# Fitting a minibinder to the helices of FlgN

On the flagellar protein FlgN from Bacillota, the site in question mixes methionines, leucines and aromatic rings with charged and polar side chains. A binder has to cover the greasy surface without stripping water from polar groups that it cannot offer a partner. The structures here are computed rather than measured, so read every effect on binding as a prediction.

The target sequence: MVVDNLLTKLLEVSRHKEKLMNQMLHVSKQLADSSDDWESYEKYLGIRQKYIKEIDGLDQQLNMLKEKTVTFIGVSNWDGVKEFHPGMVEEIEQCWKLASKTAEESFELTEQSMIQVERNLKELQHNMKTLQSSKTGVTAYKKRIKQNSGYFLDKKK

The starting minibinder, 79 residues long: NVIIALLLKLLESSDDDDDANYKEKEKVVEFAQQYREDAEWLARNMDDDDDDDDGAKKKKKIERWEKVGDALLEIIRAV

This is the structural model for those sequences.
């Protein structure tokens, strides 16, 4: 009776975590799409952070419920619970596996975005060096023009 | 990518000032840190198989995240 209540709650929290992970994957897909709208990007980052905090809260609940279940049955760890409740434990563990797979998908989308950012940053750094060199050359060129009294440019026409 | 577009805008407006540009730079730094923290959180929430090949790949991905994050912060500080 008490163990059945603990395992039922574990399953409910685990399904909730899986649901939040799936919702966060959709947000991660929005973040991975290129967007020029800064407000939308800021919005989706905020939404992802909200999901992260909610999932961390669910993980704290899962850890507490796992420890209570292990202690009540008198086994040494969570693997021991499966021997007494194989069907329920399998449902709970399937939720965890699916949540982890979804987190992997979200991570891969985030990694692909960061690879593109890295590439664009290297190009930006190169362009900044070229632009600074061009500014220096333009400044020196402007000084030469002033020293030559302007007729030098007309003569080259 | 919107982060790159914002950095380019900051470079073009380096002339002026100061309060508006400062707030935009802080936004970019905050977003870069947040993006990195989210990626690290996601990595912690993936299954960690004890396969030796997967361990080496994970270490390589972590190093990439560190390098990209450092490069982003360096550019933001230069802007």
């Amino acid at each position: 009776m008490v163990v059945d209540n603990l395992l039922t709650k574990l399953l409910e929290v685990s399904r909730h975590k899986e649901k939040l992970m799936n919702q966060m994957l959709h947000v991660s897909k929005q973040l991975a799409d290129s967007s020029d709208d800064w407000e939308s990007y800021e919005k989706y980052l905020g939404i992802r952070q909200k999901y992260i905090k909610e999932i961390d809260g669910l993980d704290q609940q899962l850890n507490m419920l796992k420890e209570k279940t292990v202690t009540f049955i008198g086994v040494s760890n969570w693997d021991g619970v499966k021997e007494f409740h194989p069907g329920m434990v399998e449902e709970i563990e399937q939720c965890w596996k699916l949540a982890s797979k979804t987190a992997e998908e979200s991570f891969e989308l985030t990694e692909q975005s960061m690879i593109q950012v890295e590439r664009n940053l290297k190009e930006l750094q190169h362009n900044m060096k070229t632009l600074q060199s061009s500014k220096t050359g333009v400044t020196a060129y402007k000084k030469r023009i002033k020293q030559n009294s302007g007729y030098f440019l007309d003569k080259k026409k | 990518n919107v982060i790159i577009a914002l950095l380019l805008k900051l470079l073009e407006s380096s002339d002026d000032d100061d309060d508006a540009n400062y707030k935009e730079k802080e936004k970019v730094v905050e977003f870069a840190q947040q993006y990195r923290e989210d990626a690290e959180w996601l990595a912690r929430n993936m299954d960690d198989d004890d396969d030796d090949d997967d361990g080496a790949k994970k270490k390589k991905k972590i190093e990439r995240w560190e390098k990209v994050g450092d490069a982003l912060l360096e550019i933001i500080r230069a802007v």

The binder meets the target with three helices. Each design alters the parent sequence, meaning the best one so far, and its replacements are carried forward only if predicted binding improves.

## The contact faces of helices 1 and 2

Our model estimates that L11→Y does not change binding. In the binder's helix 1, leucine rests against the target's M128, whereas tyrosine finds no lasting partner. That contact therefore seems dispensable.

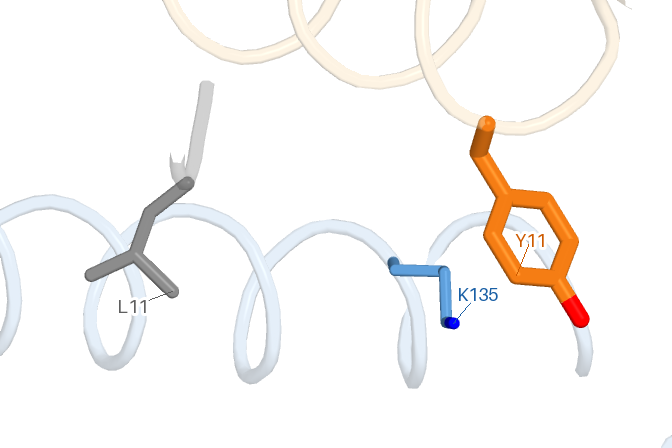
L11→Y near the target's K135, with the old binder laid onto the new pose, the old side chain gray, the new one orange and the target's residue blue. In every panel, a dashed line is a polar contact in that particular model; the text counts only contacts that most of the models share.

Next comes Q34→I, with no predicted change from the parent sequence. The glutamine, in helix 2, hydrogen-bonds to the target's Q49. Isoleucine cannot, but it lies against both Q49 and the target's L45, trading a polar interaction for a nonpolar one.

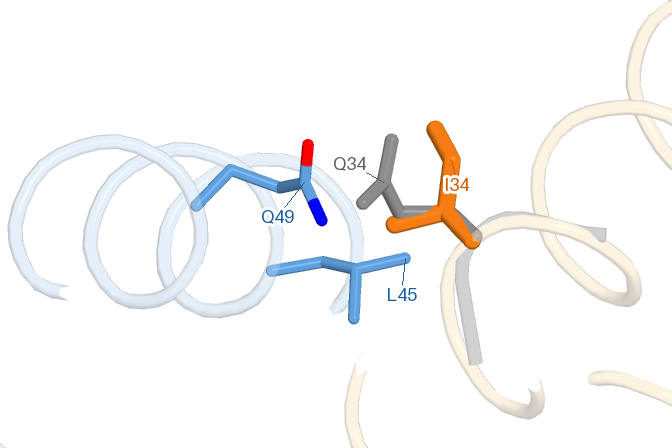
Q34→I beside the target's L45 and Q49.

W41→Y is flagged as probably looser than the parent sequence in the model. This helix 2 tryptophan nestles among the target's M21, M24, I52 and I55 and donates a hydrogen bond to its D56. With tyrosine, the binder cannot be placed reliably, so there are no new contacts to interpret. One possibility is that the smaller ring cannot match the indole's combination of broad surface and well-placed donor.

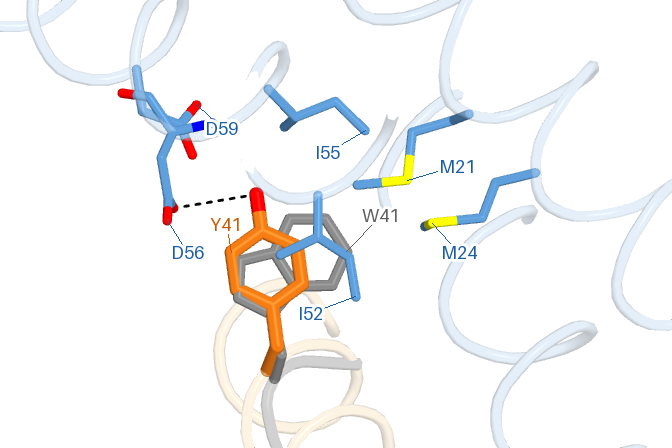
W41→Y with the target's M21, M24, I52, I55, D56 and D59.

Q34→G, when placed in the parent sequence, leaves predicted binding where it was. Glycine gives up the contact with the target's Q49 entirely, and generally makes a helix less stable too. That even this is tolerated suggests the glutamine contributes little.

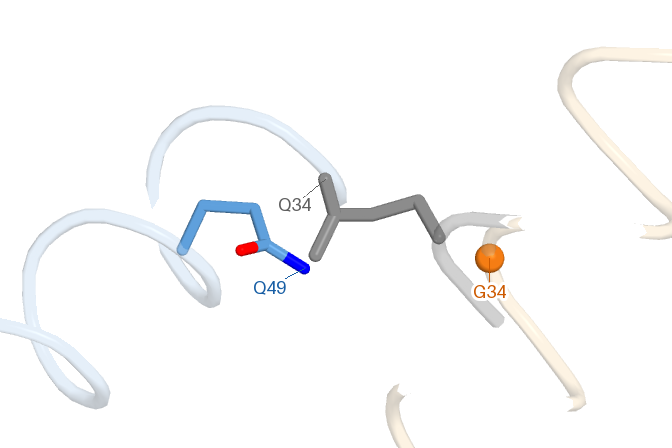
Q34→G beside the target's Q49.

Versus the parent sequence, the F31→H design is predicted to be an equally good binder. Histidine meets the target's W38, E42 and L45 from helix 2, just as phenylalanine does. A smaller, more polar ring apparently serves on this partly charged patch.

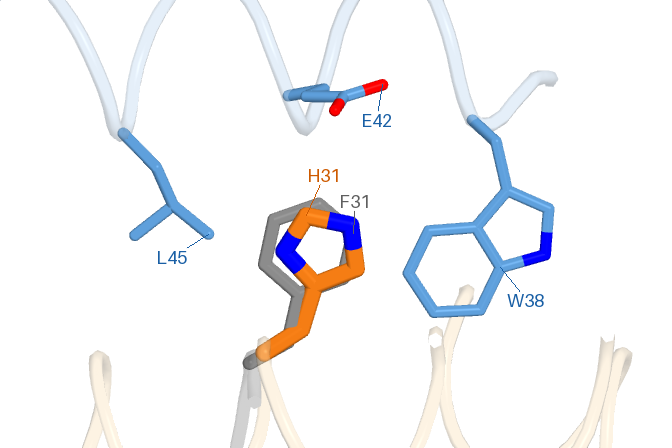
F31→H with the target's W38, E42 and L45.

By our model's estimate, Q34→L makes no difference to binding. Leucine stays against the target's Q49 without the hydrogen bond, echoing isoleucine and glycine: a bond visible in a structure need not be one the complex depends on.

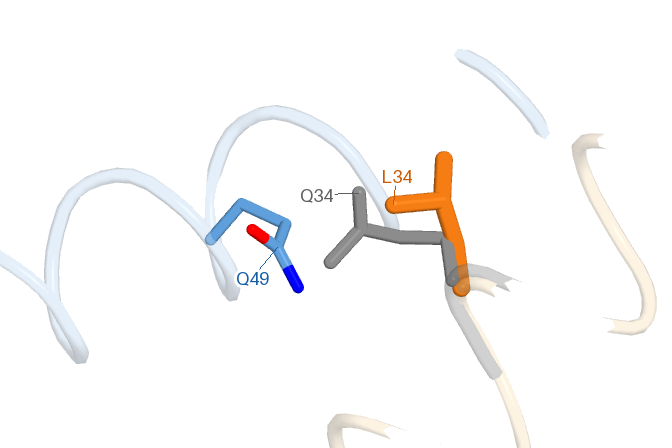
Q34→L next to the target's Q49.

## Along helix 3

The paired replacement K27→L/L72→Q brings no computed change from the parent sequence. Position 27, in helix 2, has no consistent target contact as either residue. In helix 3, position 72 leaves the target's L121 for its M114, where glutamine hydrogen-bonds to the backbone. The binder's K61 and R64 lose their salt bridges, so gains and losses may cancel.

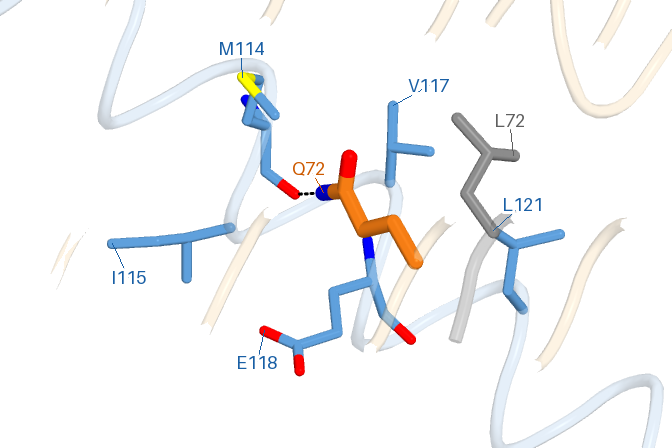
L72→Q among the target's M114, I115, V117, E118 and L121.

The model marks V68→K as probably indistinguishable from the parent sequence. Valine sits against the target's M114 and E118, while lysine only grazes its I115. Although an acidic residue lies nearby, the added positive charge forms no salt bridge.

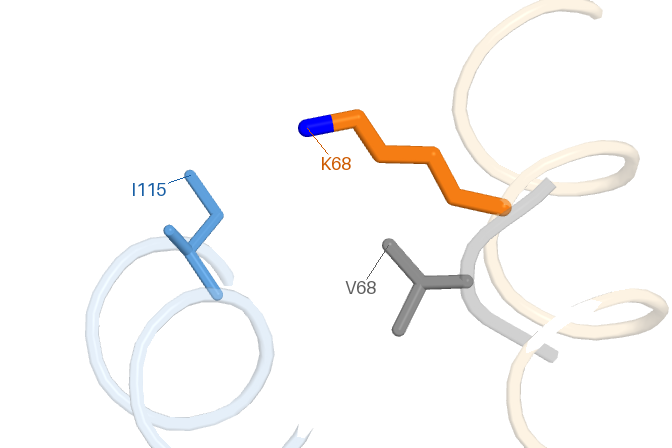
V68→K near the target's I115, with the old binder laid onto the new pose.

Placing A71→H in the parent sequence leaves expected binding as it is. Alanine scarcely reaches the target's L121 and Q125, and the longer histidine hydrogen-bonds to Q125. The new bond may do little more than repay the bonds to water that it displaces.

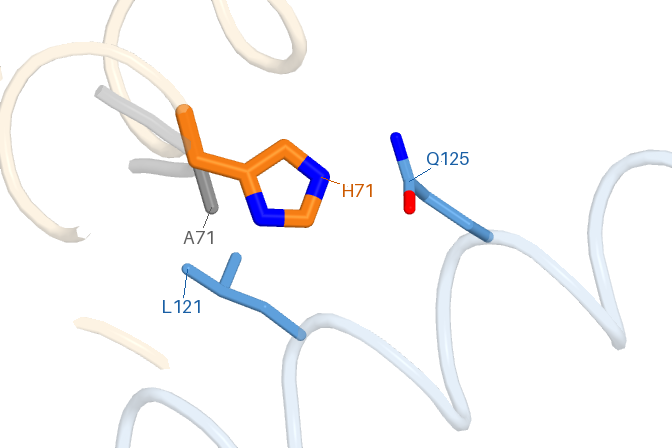
A71→H with the target's L121 and Q125.

Compared with the parent sequence, the E74→K design is modelled as binding about equally well. Glutamate only brushes the target's Q125, and lysine makes no sustained contact. Charge probably matters little this far toward the rim.

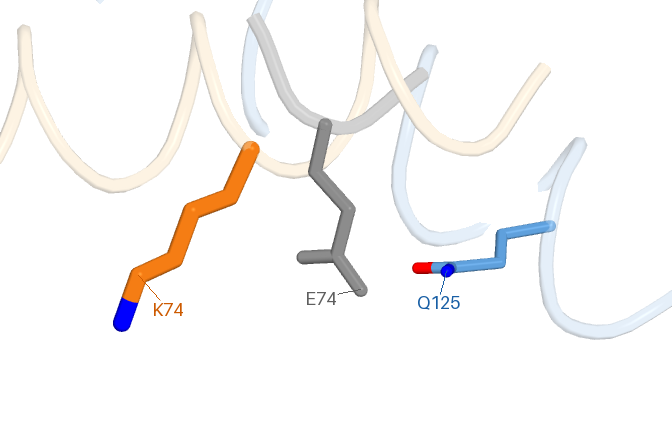
E74→K near the target's Q125.

Our model finds binding unchanged by A71→P. Alanine's faint contacts give way to an equally faint one with the target's E118, and the binder's R64 switches its salt bridge from that glutamate to the target's E111. Proline usually disrupts a helix, and the contacts do not explain why it is tolerated here.

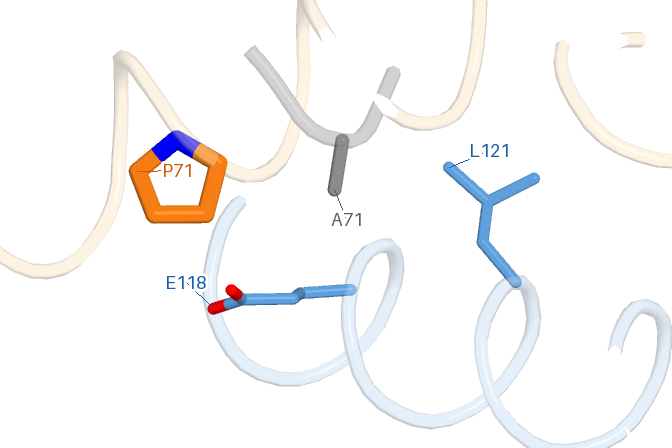
A71→P with the target's E118 and L121.

## Nonpolar side chains of helices 2 and 3

With L42→S, the prediction is a regression from the parent sequence. Leucine, in helix 2, spans the target's A103, S106 and F107, but serine reaches only F107. The binder's Y35 also loses touch with the target's T110. A small polar side chain probably leaves too much of this largely nonpolar patch uncovered.

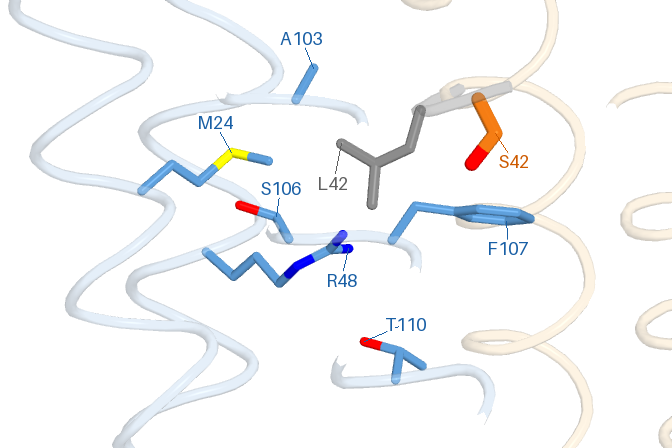
L42→S among the target's M24, R48, A103, S106, F107 and T110.

I75→N registers in the model as probably no different from the parent sequence. Near the end of helix 3, isoleucine touches the target's L121, L124 and Q125. Asparagine keeps L121 and hydrogen-bonds to Q125, which may offset the lost nonpolar contact.

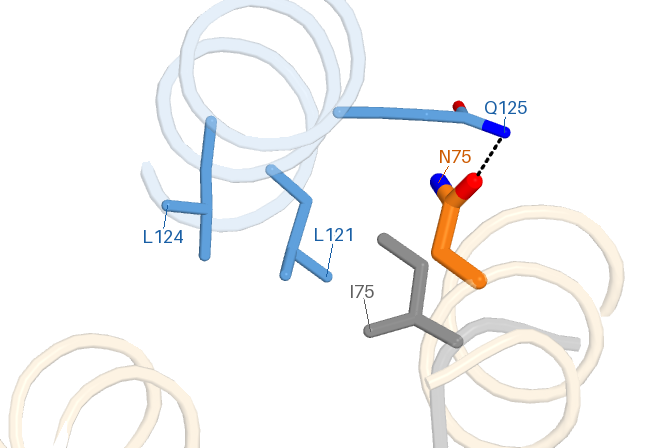
I75→N with the target's L121, L124 and Q125.

V68→R, introduced into the parent sequence, does not shift predicted binding. Arginine gives up valine's contact with the target's M114, lies along its I115 and forms a salt bridge with its E118. However, the binder's R64 loses its own bridge to E118, and K61 loses the one to the target's E111. The charge pairing seems to be moved around more than added to.

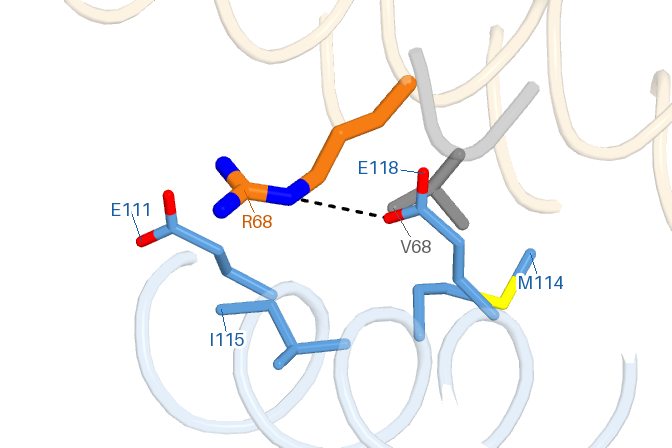
V68→R with the target's E111, M114, I115 and E118.

Versus the parent sequence, the W41→M design is predicted to be the weaker binder. Methionine retains the target's M24 and I52 but loses its M21, I55 and the hydrogen bond to D56. Together with the tyrosine result, this suggests that hydrophobicity alone is not enough, and that the site wants the indole's breadth, its donor or both.

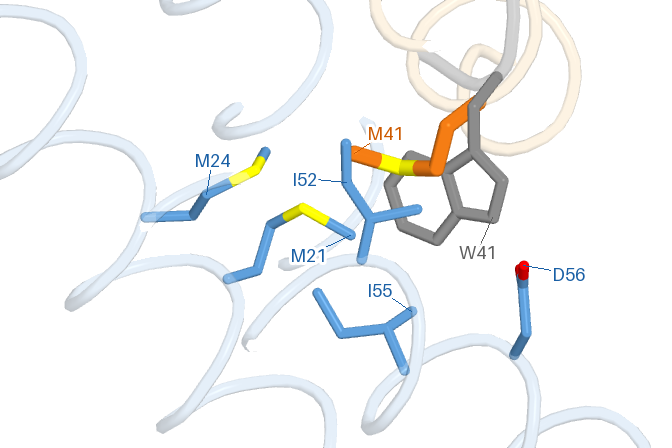
W41→M among the target's M21, M24, I52, I55 and D56.

## Around the target's M114, F107 and R48

Our model estimates that W65→V boosts binding, and this design becomes the parent sequence. The helix 3 tryptophan lies over the target's T110, E111 and M114, while valine touches its F107 and M114. Helix 1 gains too: the binder's I3 and L7 meet the target's V117 and L121, and its V2 makes a backbone hydrogen bond with the target's S35. The binder's K61 and R64 lose their salt bridges. Less bulk may let the helices seat better, though those helix 1 contacts also appear in neutral designs and cannot be the whole explanation.

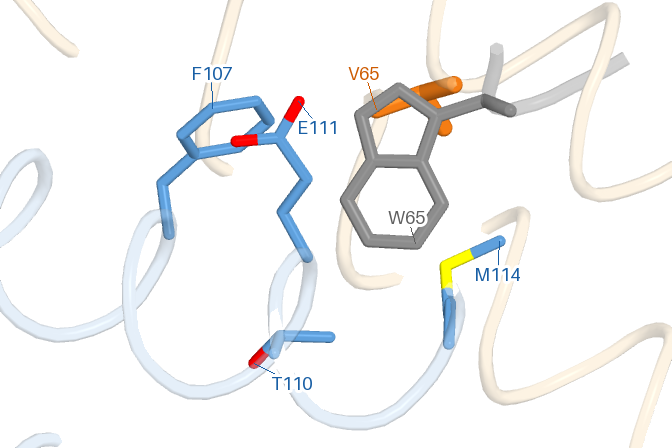
W65→V with the target's F107, T110, E111 and M114.

For F31→N, the model shows no change from the new parent sequence, so phenylalanine stays. The ring now touches the target's W38, Y41, E42 and L45. Asparagine hydrogen-bonds to E42 and keeps the rest, so this position does not appear to require an aromatic residue.

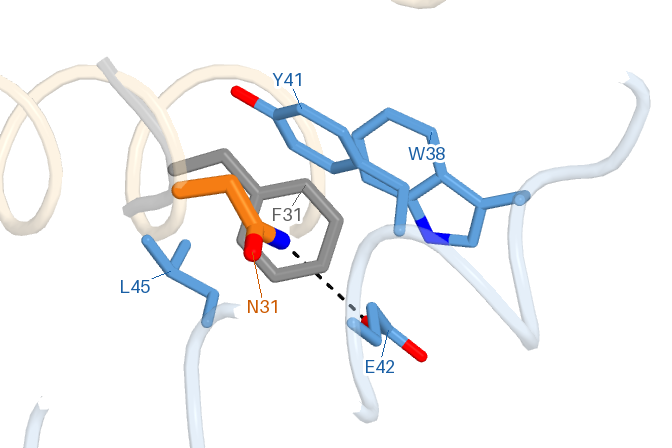
F31→N among the target's W38, Y41, E42 and L45.

The model flags Y35→N as probably tighter than the parent sequence, and it is carried forward alongside V65. The helix 2 tyrosine contacts the target's Y41, L45, T110 and M114 and hydrogen-bonds to its S113. Asparagine exchanges all this for a hydrogen bond to the target's R48. Elsewhere, the binder's K27 pairs with the target's E42, and the binder's R36 reaches the target's M114. As at position 65, a large ring may have been holding the surfaces apart despite its extensive contacts.

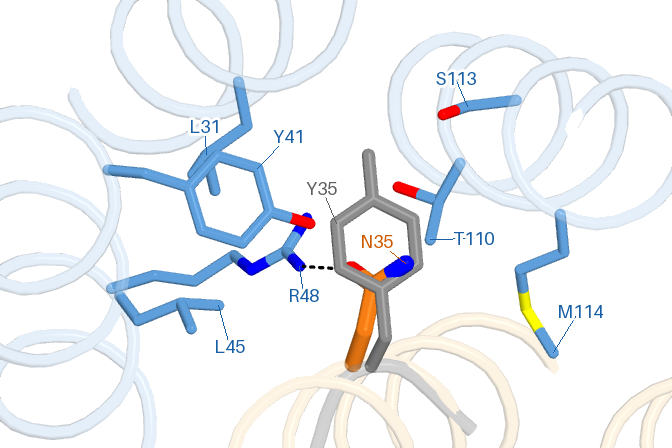
Y35→N with the target's Y41, L45, R48, T110, S113 and M114.

D38→F/L42→Y, when placed in the parent sequence, favorably shifts predicted binding, and both helix 2 replacements are kept. Aspartate touches the target's I52 and forms a salt bridge with its R48. Phenylalanine sacrifices the bridge but stays against both residues and extends to the target's M24, S106, F107 and T110. Position 42 moves from the target's M24, A103, S106 and F107 to its E104 and F107, and the binder as a whole repositions. Phenylalanine plausibly takes over surface that leucine covered, although neither replacement is tested alone and the credit belongs to the pair.

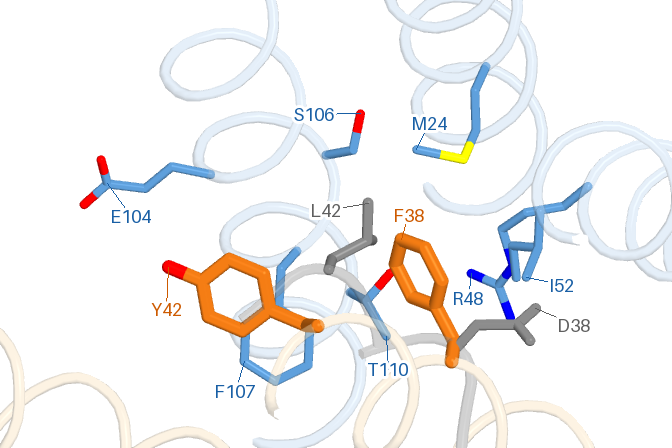
D38→F/L42→Y among the target's M24, R48, I52, E104, S106, F107 and T110.

## The interface as a whole

The best design combines Y35→N/D38→F/L42→Y/W65→V. It is predicted to bind far better than the starting design, and its interface is modelled with confidence.

Its sequence: NVIIALLLKLLESSDDDDDANYKEKEKVVEFAQQNREFAEWYARNMDDDDDDDDGAKKKKKIERVEKVGDALLEIIRAV

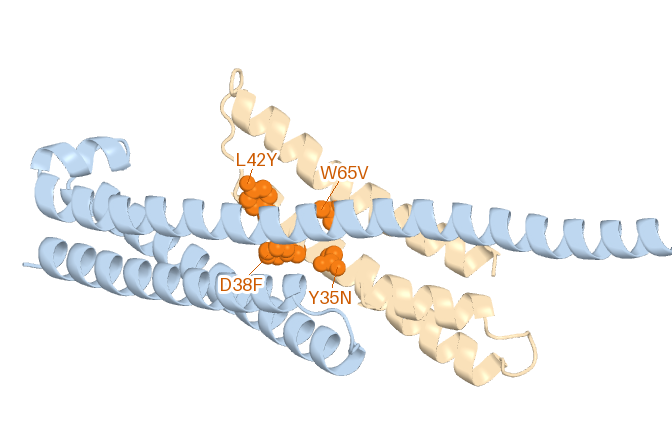
The whole final complex, with the target pale blue, the binder pale orange and the side chains that differ from the start as orange spheres.

The predictions favor an interface anchored by the binder's helix 2. Keep tryptophan at position 41, where it covers the target's M21, M24, I52 and I55 and hydrogen-bonds to its D56. At binder positions 38 and 42, phenylalanine and tyrosine are favored together, covering the target from I52 across to F107. Nearby, smaller side chains do better than the original rings: asparagine at binder position 35 as a partner for the target's R48, and valine at 65 against the target's F107 and M114.

Binder positions 11, 27, 31, 34, 68, 71, 72, 74 and 75 tolerate the replacements tried, but new hydrogen bonds or salt bridges there bring no predicted gain. The predictions argue against shrinking the binder's W41 to tyrosine or methionine, putting a small polar residue such as serine at 42, and keeping a bulky ring at 35 or 65 merely because it touches so much of the target.